Interviewer: The target is an mRNA interferase from the Terrabacteria group: MNCKQGEIYFVNLEPALGTETKKKRPCLVVSNNHYNRLMNTVIVIPISSSEKYLEEKKYVKSPLYFQVNNKKIHGTAMLQHVRTVDMEVRSETKLVAKLDDRDMRKITNNIKQFF

The starting design is a 92-residue minibinder: SEEARRLARRIRADLRILLELFFGEDTTNRRLVERALRAGRELMRDARELARFLDDDAREYLYSVYYENAKHTARFAERALEDLDRRARRHH

Structure prediction before any mutation:
Amino acid sequence: MNCKQGEIYFVNLEPALGTETKKKRPCLVVSNNHYNRLMNTVIVIPISSSEKYLEEKKYVKSPLYFQVNNKKIHGTAMLQHVRTVDMEVRSETKLVAKLDDRDMRKITNNIKQFF
Amino acid sequence: SEEARRLARRIRADLRILLELFFGEDTTNRRLVERALRAGRELMRDARELARFLDDDAREYLYSVYYENAKHTARFAERALEDLDRRARRHH
């Protein structure tokens, strides 16, 4: 599976894969395309649909909670929860959405500034 | 604990260096790649030390977010350095 930076896929983030019935969630690919081609894993950020990230001031004002508002996906990218995943094992192959370059630059800059 | 806070600060600084590499517009910058490799190795060592001060939830977060990302980015840095060394022999 050849993921590109900025793409969104449904990914199983459970600690161990023992069943195919585990709940998947949308995840944003943030690793660059050189990494994605060279490595067996990619680096992703989960997207939550929880309303608290849209309602509470501490989340709404924080650059670590980036609002994703796309025709196909609506939620909050939780930038501090960056994870490394094997997409061949854990991801559905269907592309859900892709963020534009402007949003991706904001996300990567926000992550670099807060760590 | 003051020691735990010092370790956490260094771990965060090291992760920032790693993030420069793997978001990286410039994955062929040898200085950045070498710096990220050292930062990743240091982070992994510090994470094992910091884990002694943490409860189970914080320890799980430390390993799944910081340690694992540092491990994979360090592997990427190693491969990128091999590519750079190969190119340097061809071009002088």

Where do they meet?

Designer: Every structure and binding change here is a computational prediction, not an observation. The binder's first helix lies against target Asn32, Tyr35, Ile43 and the stretch from Thr108 to Phe115. Its third helix reaches target His34, Tyr35, Leu38 and Met39, as well as the segment from Gln80 to Thr84.

Interviewer: Does binding rise after swapping the binder's tyrosine 66 to phenylalanine, asparagine 69 to aspartate and phenylalanine 76 to asparagine?

Designer: No, predicted binding falls sharply, so the start remains the running best. Originally, binder Tyr66 rests on target Phe115, Asn69 hydrogen-bonds to target Thr84, and Phe76 covers target His34, Tyr35, Leu38 and Met39. The variant cannot be placed reliably. A small polar asparagine plausibly suits that largely hydrophobic patch poorly, but any of the swaps could contribute.

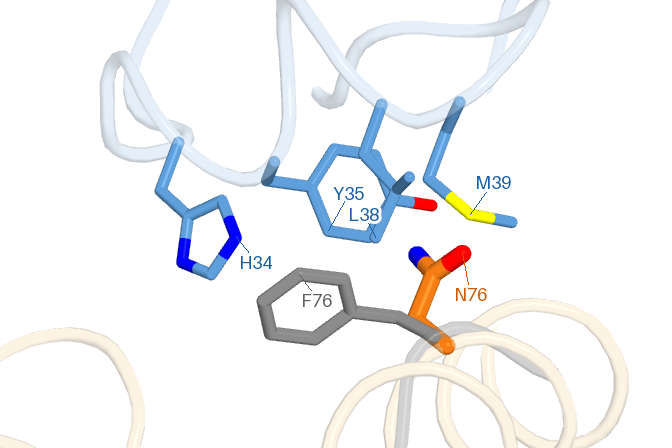
Phenylalanine 76 to asparagine, laid onto the earlier design's pose, with the old side chain gray, the new one orange, and target His34, Tyr35, Leu38 and Met39 blue. In every panel, a dashed line is a polar contact in that particular model; the text counts only contacts that most of the models share.

Interviewer: What's the likely effect of leucine 15 to proline, phenylalanine 22 to lysine and histidine 72 to tyrosine?

Designer: Likely a loss in binding, and none is kept. In the running best, Leu15 touches target Phe115, Phe22 sits against target Tyr35 and Ile43, and His72 meets target Thr84. The new contacts are uncertain. Proline tends to break helices, and lysine brings charge to a hydrophobic spot, so both are suspects.

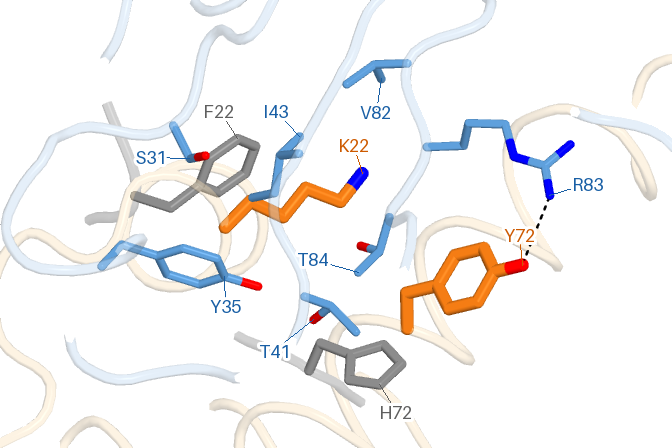
Phenylalanine 22 to lysine and histidine 72 to tyrosine, with target Tyr35, Thr41, Ile43 and Thr84.

Interviewer: Does valine 65 to threonine make the association less stable?

Designer: No, predicted stability is about the same, and valine stays. This third-helix residue only grazes target Gln80 and Val82, while threonine brushes target Arg83. The side chains are similar in size, and such light contact probably gives the hydroxyl little to change.

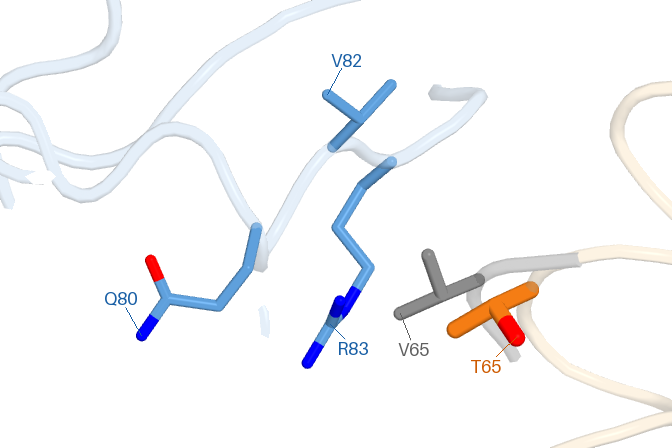
Valine 65 to threonine, near target Gln80, Val82 and Arg83.

Interviewer: Describe the change in predicted affinity from phenylalanine 22 to leucine.

Designer: Predicted affinity rises greatly, making this the running best. Leucine keeps the backbone hydrogen bonds to target Asn32 and the packing against Tyr35 and Ile43, and adds contact with target Ser31. Next door, the backbone of binder Phe23 gains a hydrogen bond to target Gln5. The smaller hydrophobic side chain may let this end of the helix settle more closely.

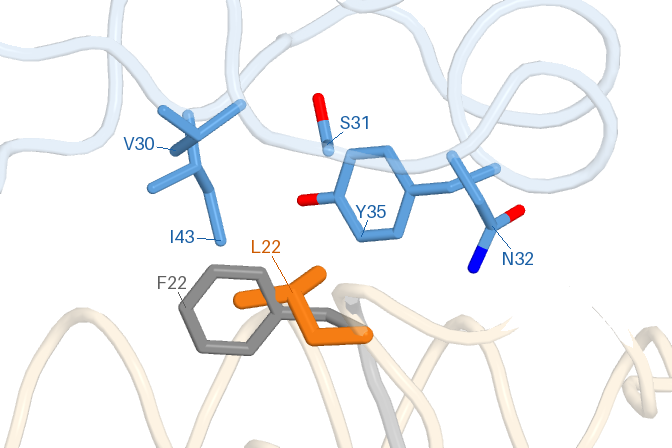
Phenylalanine 22 to leucine, among target Ser31, Asn32, Tyr35 and Ile43.

Interviewer: In what direction, if any, would leucine 19 to alanine, glycine 24 to glutamine and histidine 72 to glutamine move binding?

Designer: Downward, in the prediction, so they are dropped. Each position keeps its target partners: Lys112 and Phe115 for residue 19, Asn32 for the backbone of loop residue 24, and Thr84 for residue 72. Elsewhere, though, binder Val65 and Tyr66 lose contact with target Phe115, and binder Phe23 trades target Lys112 for Ile43. That suggests a shift in how the helices sit, without showing which swap causes it.

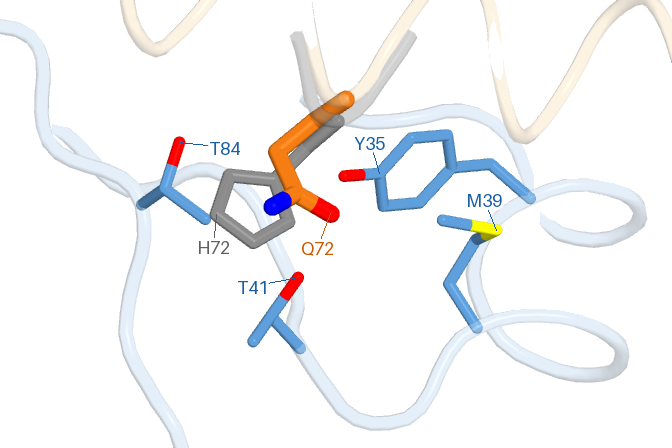
Histidine 72 to glutamine, with target Tyr35, Met39, Thr41 and Thr84.

Interviewer: Where does the leucine 22 to tyrosine variant stand relative to the running best?

Designer: Far behind in predicted binding, so leucine stays. Tyrosine still meets target Asn32, Tyr35 and Ile43, but loses Ser31. On the third helix, binder Asn69 loses its hydrogen bonds to the backbone of target Val82 and Thr84, and binder Val65 leaves target Phe115. The bulkier ring and its hydroxyl may fit only at that helix's expense.

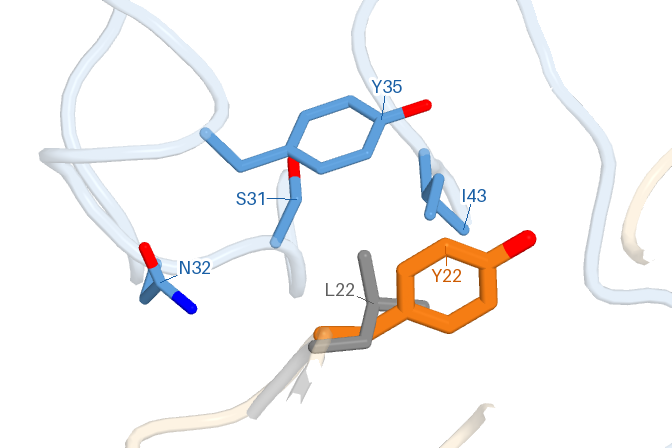
Leucine 22 to tyrosine, beside target Ser31, Asn32, Tyr35 and Ile43.

Interviewer: Does binding rise after threonine 27 to histidine?

Designer: No, it is predicted to fall, and threonine is retained. From the loop after the first helix, binder Thr27 both touches target His34 and hydrogen-bonds to it. Histidine keeps the contact but loses the bond, probably because its ring cannot put a polar atom where the short threonine does.

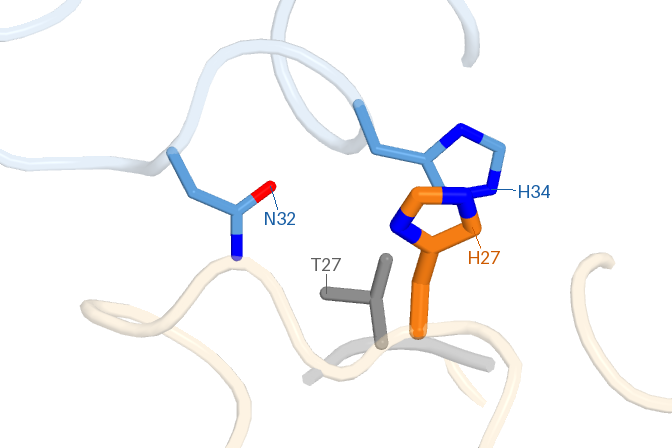
Threonine 27 to histidine, with target Asn32 and His34.

Interviewer: What's the likely effect of serine 64 to isoleucine?

Designer: Likely a gain in binding, and it joins Leu22 in the running best. Serine, on the third helix, hardly reaches target Val82. Isoleucine lies against target Leu17 and Arg83, and binder Asn69 also gains contact with that arginine. Arginine has a hydrocarbon stem beneath its charged tip, which may explain why a larger nonpolar neighbor suits it.

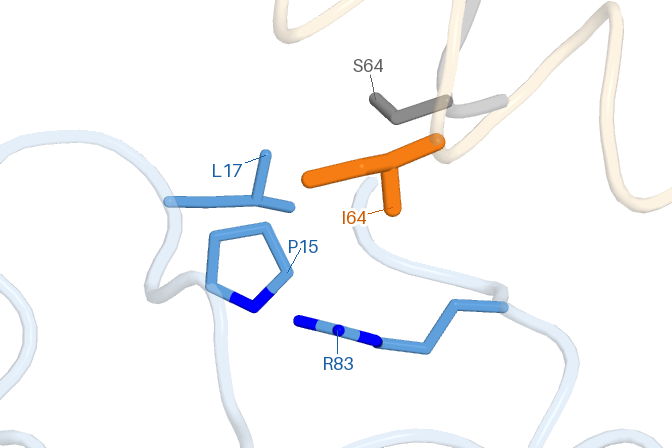
Serine 64 to isoleucine, near target Pro15, Leu17 and Arg83.

Interviewer: Does tyrosine 61 to serine make the association less stable?

Designer: Yes, the modelled association becomes much less stable, so tyrosine stays. Binder Tyr61 reaches from the third helix to hydrogen-bond with the backbone of target Gln80. Serine makes no lasting contact, and binder Leu19 also slips off target Lys112. A hydroxyl alone seems insufficient without the ring that carries it across the gap.

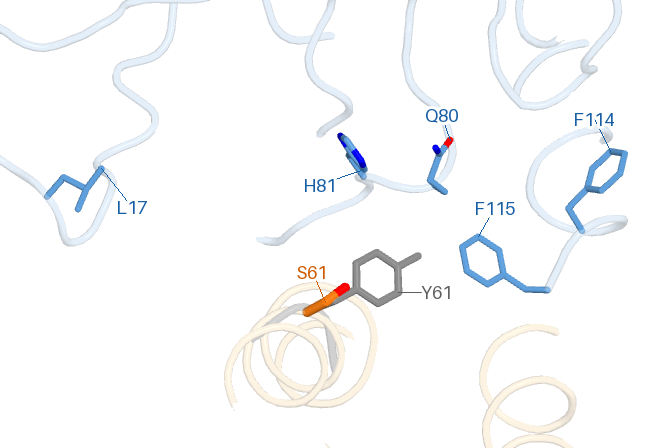
Tyrosine 61 to serine, with target Gln80, His81, Phe114 and Phe115.

Interviewer: How does predicted affinity change with aspartate 83 to glutamate?

Designer: Predicted affinity holds steady, and the swap is not kept. Late in the third helix, binder Asp83 just skims target Leu38. The longer glutamate packs against it and hydrogen-bonds to target His34. Those added contacts bring no clear benefit, perhaps because water competes for such a bond at the rim of the site.

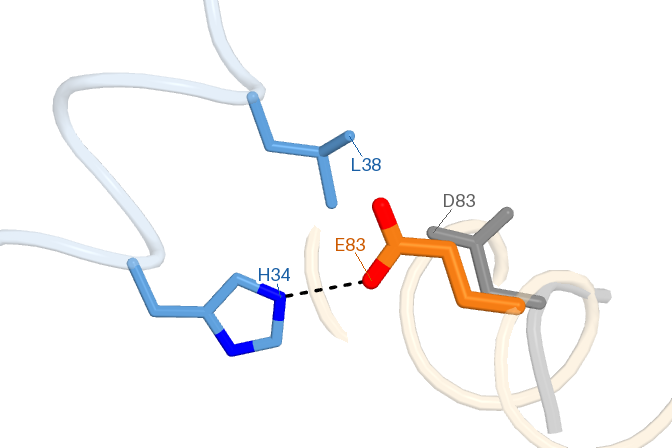
Aspartate 83 to glutamate, beside target His34 and Leu38.

Interviewer: Which way, if any, would phenylalanine 23 to leucine move binding?

Designer: Neither way; predicted binding stays put, and the running best is unchanged. At the end of the first helix, leucine preserves the backbone bond to target Gln5 and the packing with Val30, Thr108 and Ile111, but loses target Lys112. Binder Leu19 moves from target Lys112 to Ile111, and binder Val65 picks up target His81. Either hydrophobic side chain appears to serve.

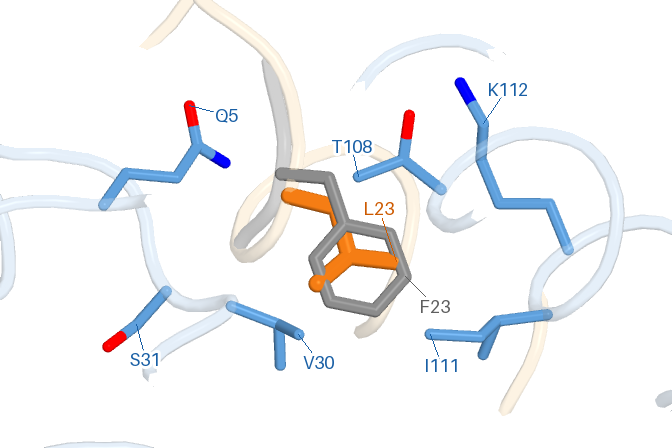
Phenylalanine 23 to leucine, among target Gln5, Val30, Thr108, Ile111 and Lys112.

Interviewer: Where does a variant with leucine 15 to arginine, asparagine 69 to leucine and phenylalanine 76 to isoleucine stand?

Designer: Far behind the running best in computed binding, so it is set aside. There is no dependable structure for it, leaving only inference. Arginine puts charge beside target Phe115, leucine cannot make asparagine's side-chain hydrogen bonds to target Val82 and Thr84, and isoleucine offers less surface to the patch around target Tyr35. This trial cannot separate those effects.

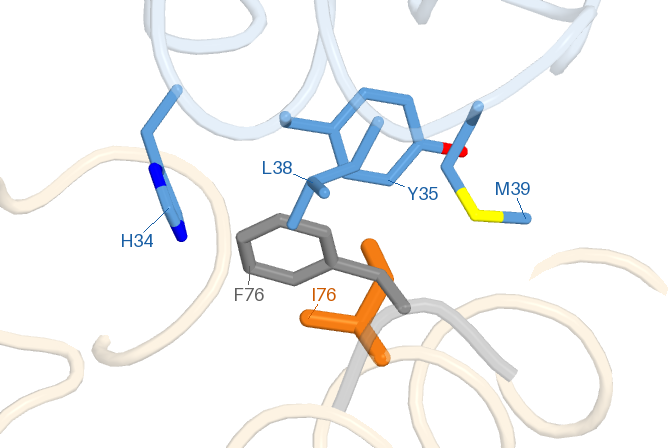
Phenylalanine 76 to isoleucine, with target His34, Tyr35, Leu38 and Met39.

Interviewer: Does binding rise after leucine 15 to valine, leucine 22 to lysine and phenylalanine 76 to leucine?

Designer: No, predicted binding drops steeply, and nothing carries forward. How this variant docks is unclear. Valine shortens the side chain facing target Phe115, lysine brings charge toward target Tyr35 and Ile43, and leucine replaces the ring lying over target Leu38 and Met39. Weakened hydrophobic packing in several places is a reasonable guess.

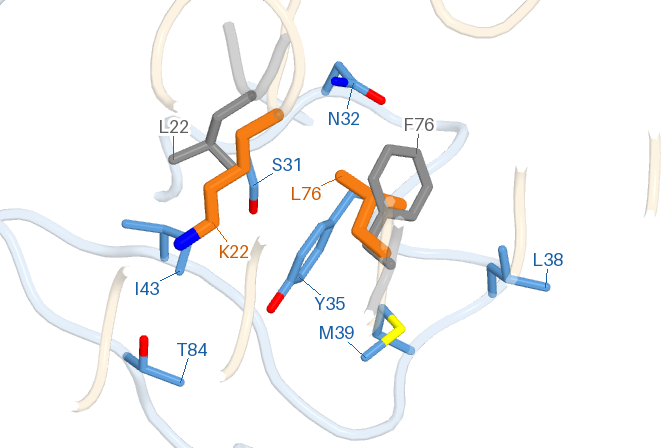
Leucine 22 to lysine and phenylalanine 76 to leucine, laid onto the earlier design's pose, with target Asn32, Tyr35, Leu38, Met39 and Ile43.

Interviewer: What's the likely effect of leucine 15 to methionine, leucine 22 to phenylalanine and phenylalanine 23 to leucine?

Designer: Likely a gain in binding, and all three enter the running best. Met15 still rests on target Phe115, Phe22 gives up target Ser31 but holds its other contacts, and Leu23 keeps the partners phenylalanine has. The additions lie elsewhere: binder Leu19 reaches target Ile111, binder Asn69 meets target Ile43, and binder His72 hydrogen-bonds to target Thr41.

Interviewer: How does that square with the single swaps at 22 and 23?

Designer: They would not lead you to expect it, since leucine is strongly favored at 22 in its own trial and neutral at 23. Perhaps these neighbors fit best with one ring between them. But methionine is never tried alone, and Ile64 is absent from the earlier comparison at 22, so the credit belongs to the combination.

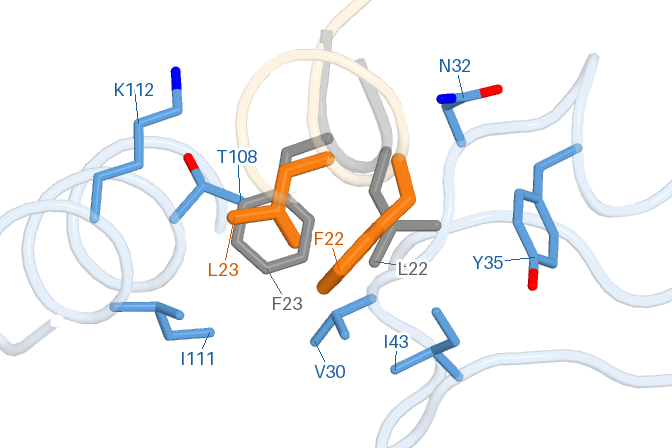
Phenylalanine 23 to leucine and leucine 22 to phenylalanine, with target Val30, Asn32, Tyr35, Ile43 and Ile111.

Interviewer: Does asparagine 69 to valine make the association less stable?

Designer: No, computed stability is about the same, and asparagine stays. Binder Asn69 touches target Ile43 and Arg83, and hydrogen-bonds to the backbone of target Val82 and Thr84 and to the Thr84 side chain. Valine gives up those bonds and simply leans on target Val82 and Arg83. Nonpolar packing may compensate, since a polar group must shed water before it can bond across an interface.

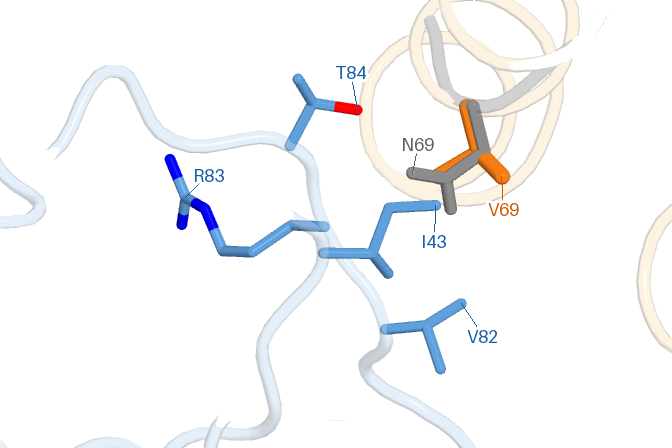
Asparagine 69 to valine, beside target Ile43, Val82, Arg83 and Thr84.

Interviewer: Describe the change in predicted affinity from leucine 19 to tryptophan, threonine 73 to valine and phenylalanine 76 to aspartate.

Designer: Predicted affinity falls a long way, and the running best stands. Binder Leu19 nestles among target Ile111, Lys112 and Phe115, while binder Thr73 only brushes target Tyr35 and Ile43. With no trustworthy placement for the variant, I can only suggest that tryptophan crowds its site, or that aspartate's charge is costly against target Leu38 and Met39.

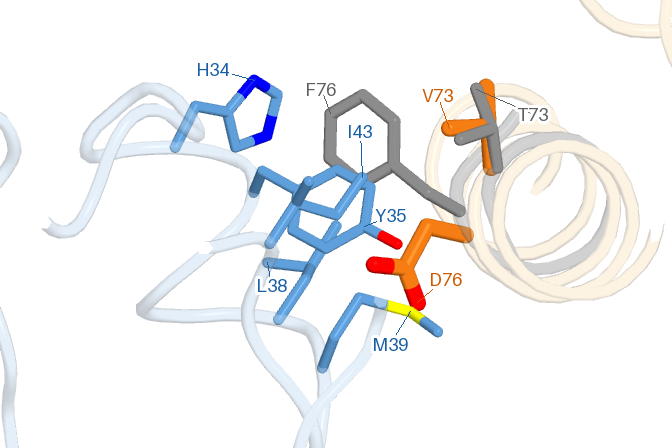
Phenylalanine 76 to aspartate and threonine 73 to valine, laid onto the earlier design's pose, with target His34, Tyr35, Leu38, Met39 and Ile43.

Interviewer: Which design is best overall?

Designer: The one that differs from the start by leucine 15 to methionine, phenylalanine 23 to leucine and serine 64 to isoleucine. It is predicted to bind far better than the start, with a confidently modelled interface.

Its sequence is: SEEARRLARRIRADMRILLELFLGEDTTNRRLVERALRAGRELMRDARELARFLDDDAREYLYIVYYENAKHTARFAERALEDLDRRARRHH

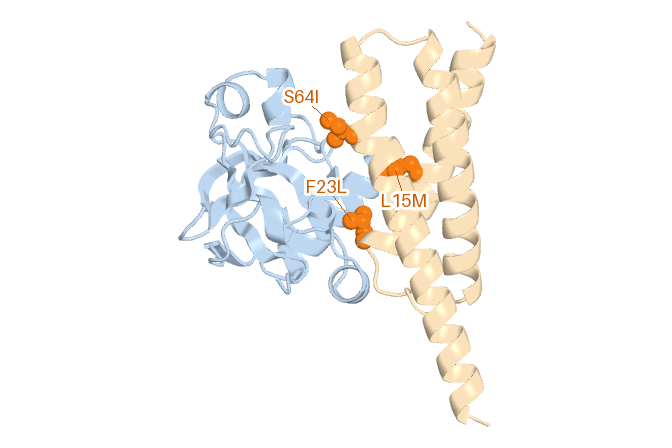
The whole final complex, with the target pale blue, the binder pale orange, and side chains that differ from the start as orange spheres.

Interviewer: What does this target want from a binder?

Designer: The predictions favor a hydrophobic face on the first helix: Met15 and Leu19 against target Phe115, and a leucine paired with a phenylalanine at 22 and 23, where the binder's backbone bonds to target Asn32 and Gln5. On the third helix, they favor nonpolar Ile64 beside target Arg83 and the long reach of Tyr61 to target Gln80. In the loop, they prefer Thr27 with its hydrogen bond to target His34. Binder Phe76 looks worth keeping over target Tyr35, Leu38 and Met39, although every replacement comes alongside other swaps.

Binder positions 65, 69 and 83 tolerate the single swaps tried, even when hydrogen bonds come or go. The predictions disfavor tyrosine at 22, histidine at 27 and serine at 61. Less certainly, because the evidence comes from combined swaps, they argue against proline in the first helix and against charge at 15, 22 or 76.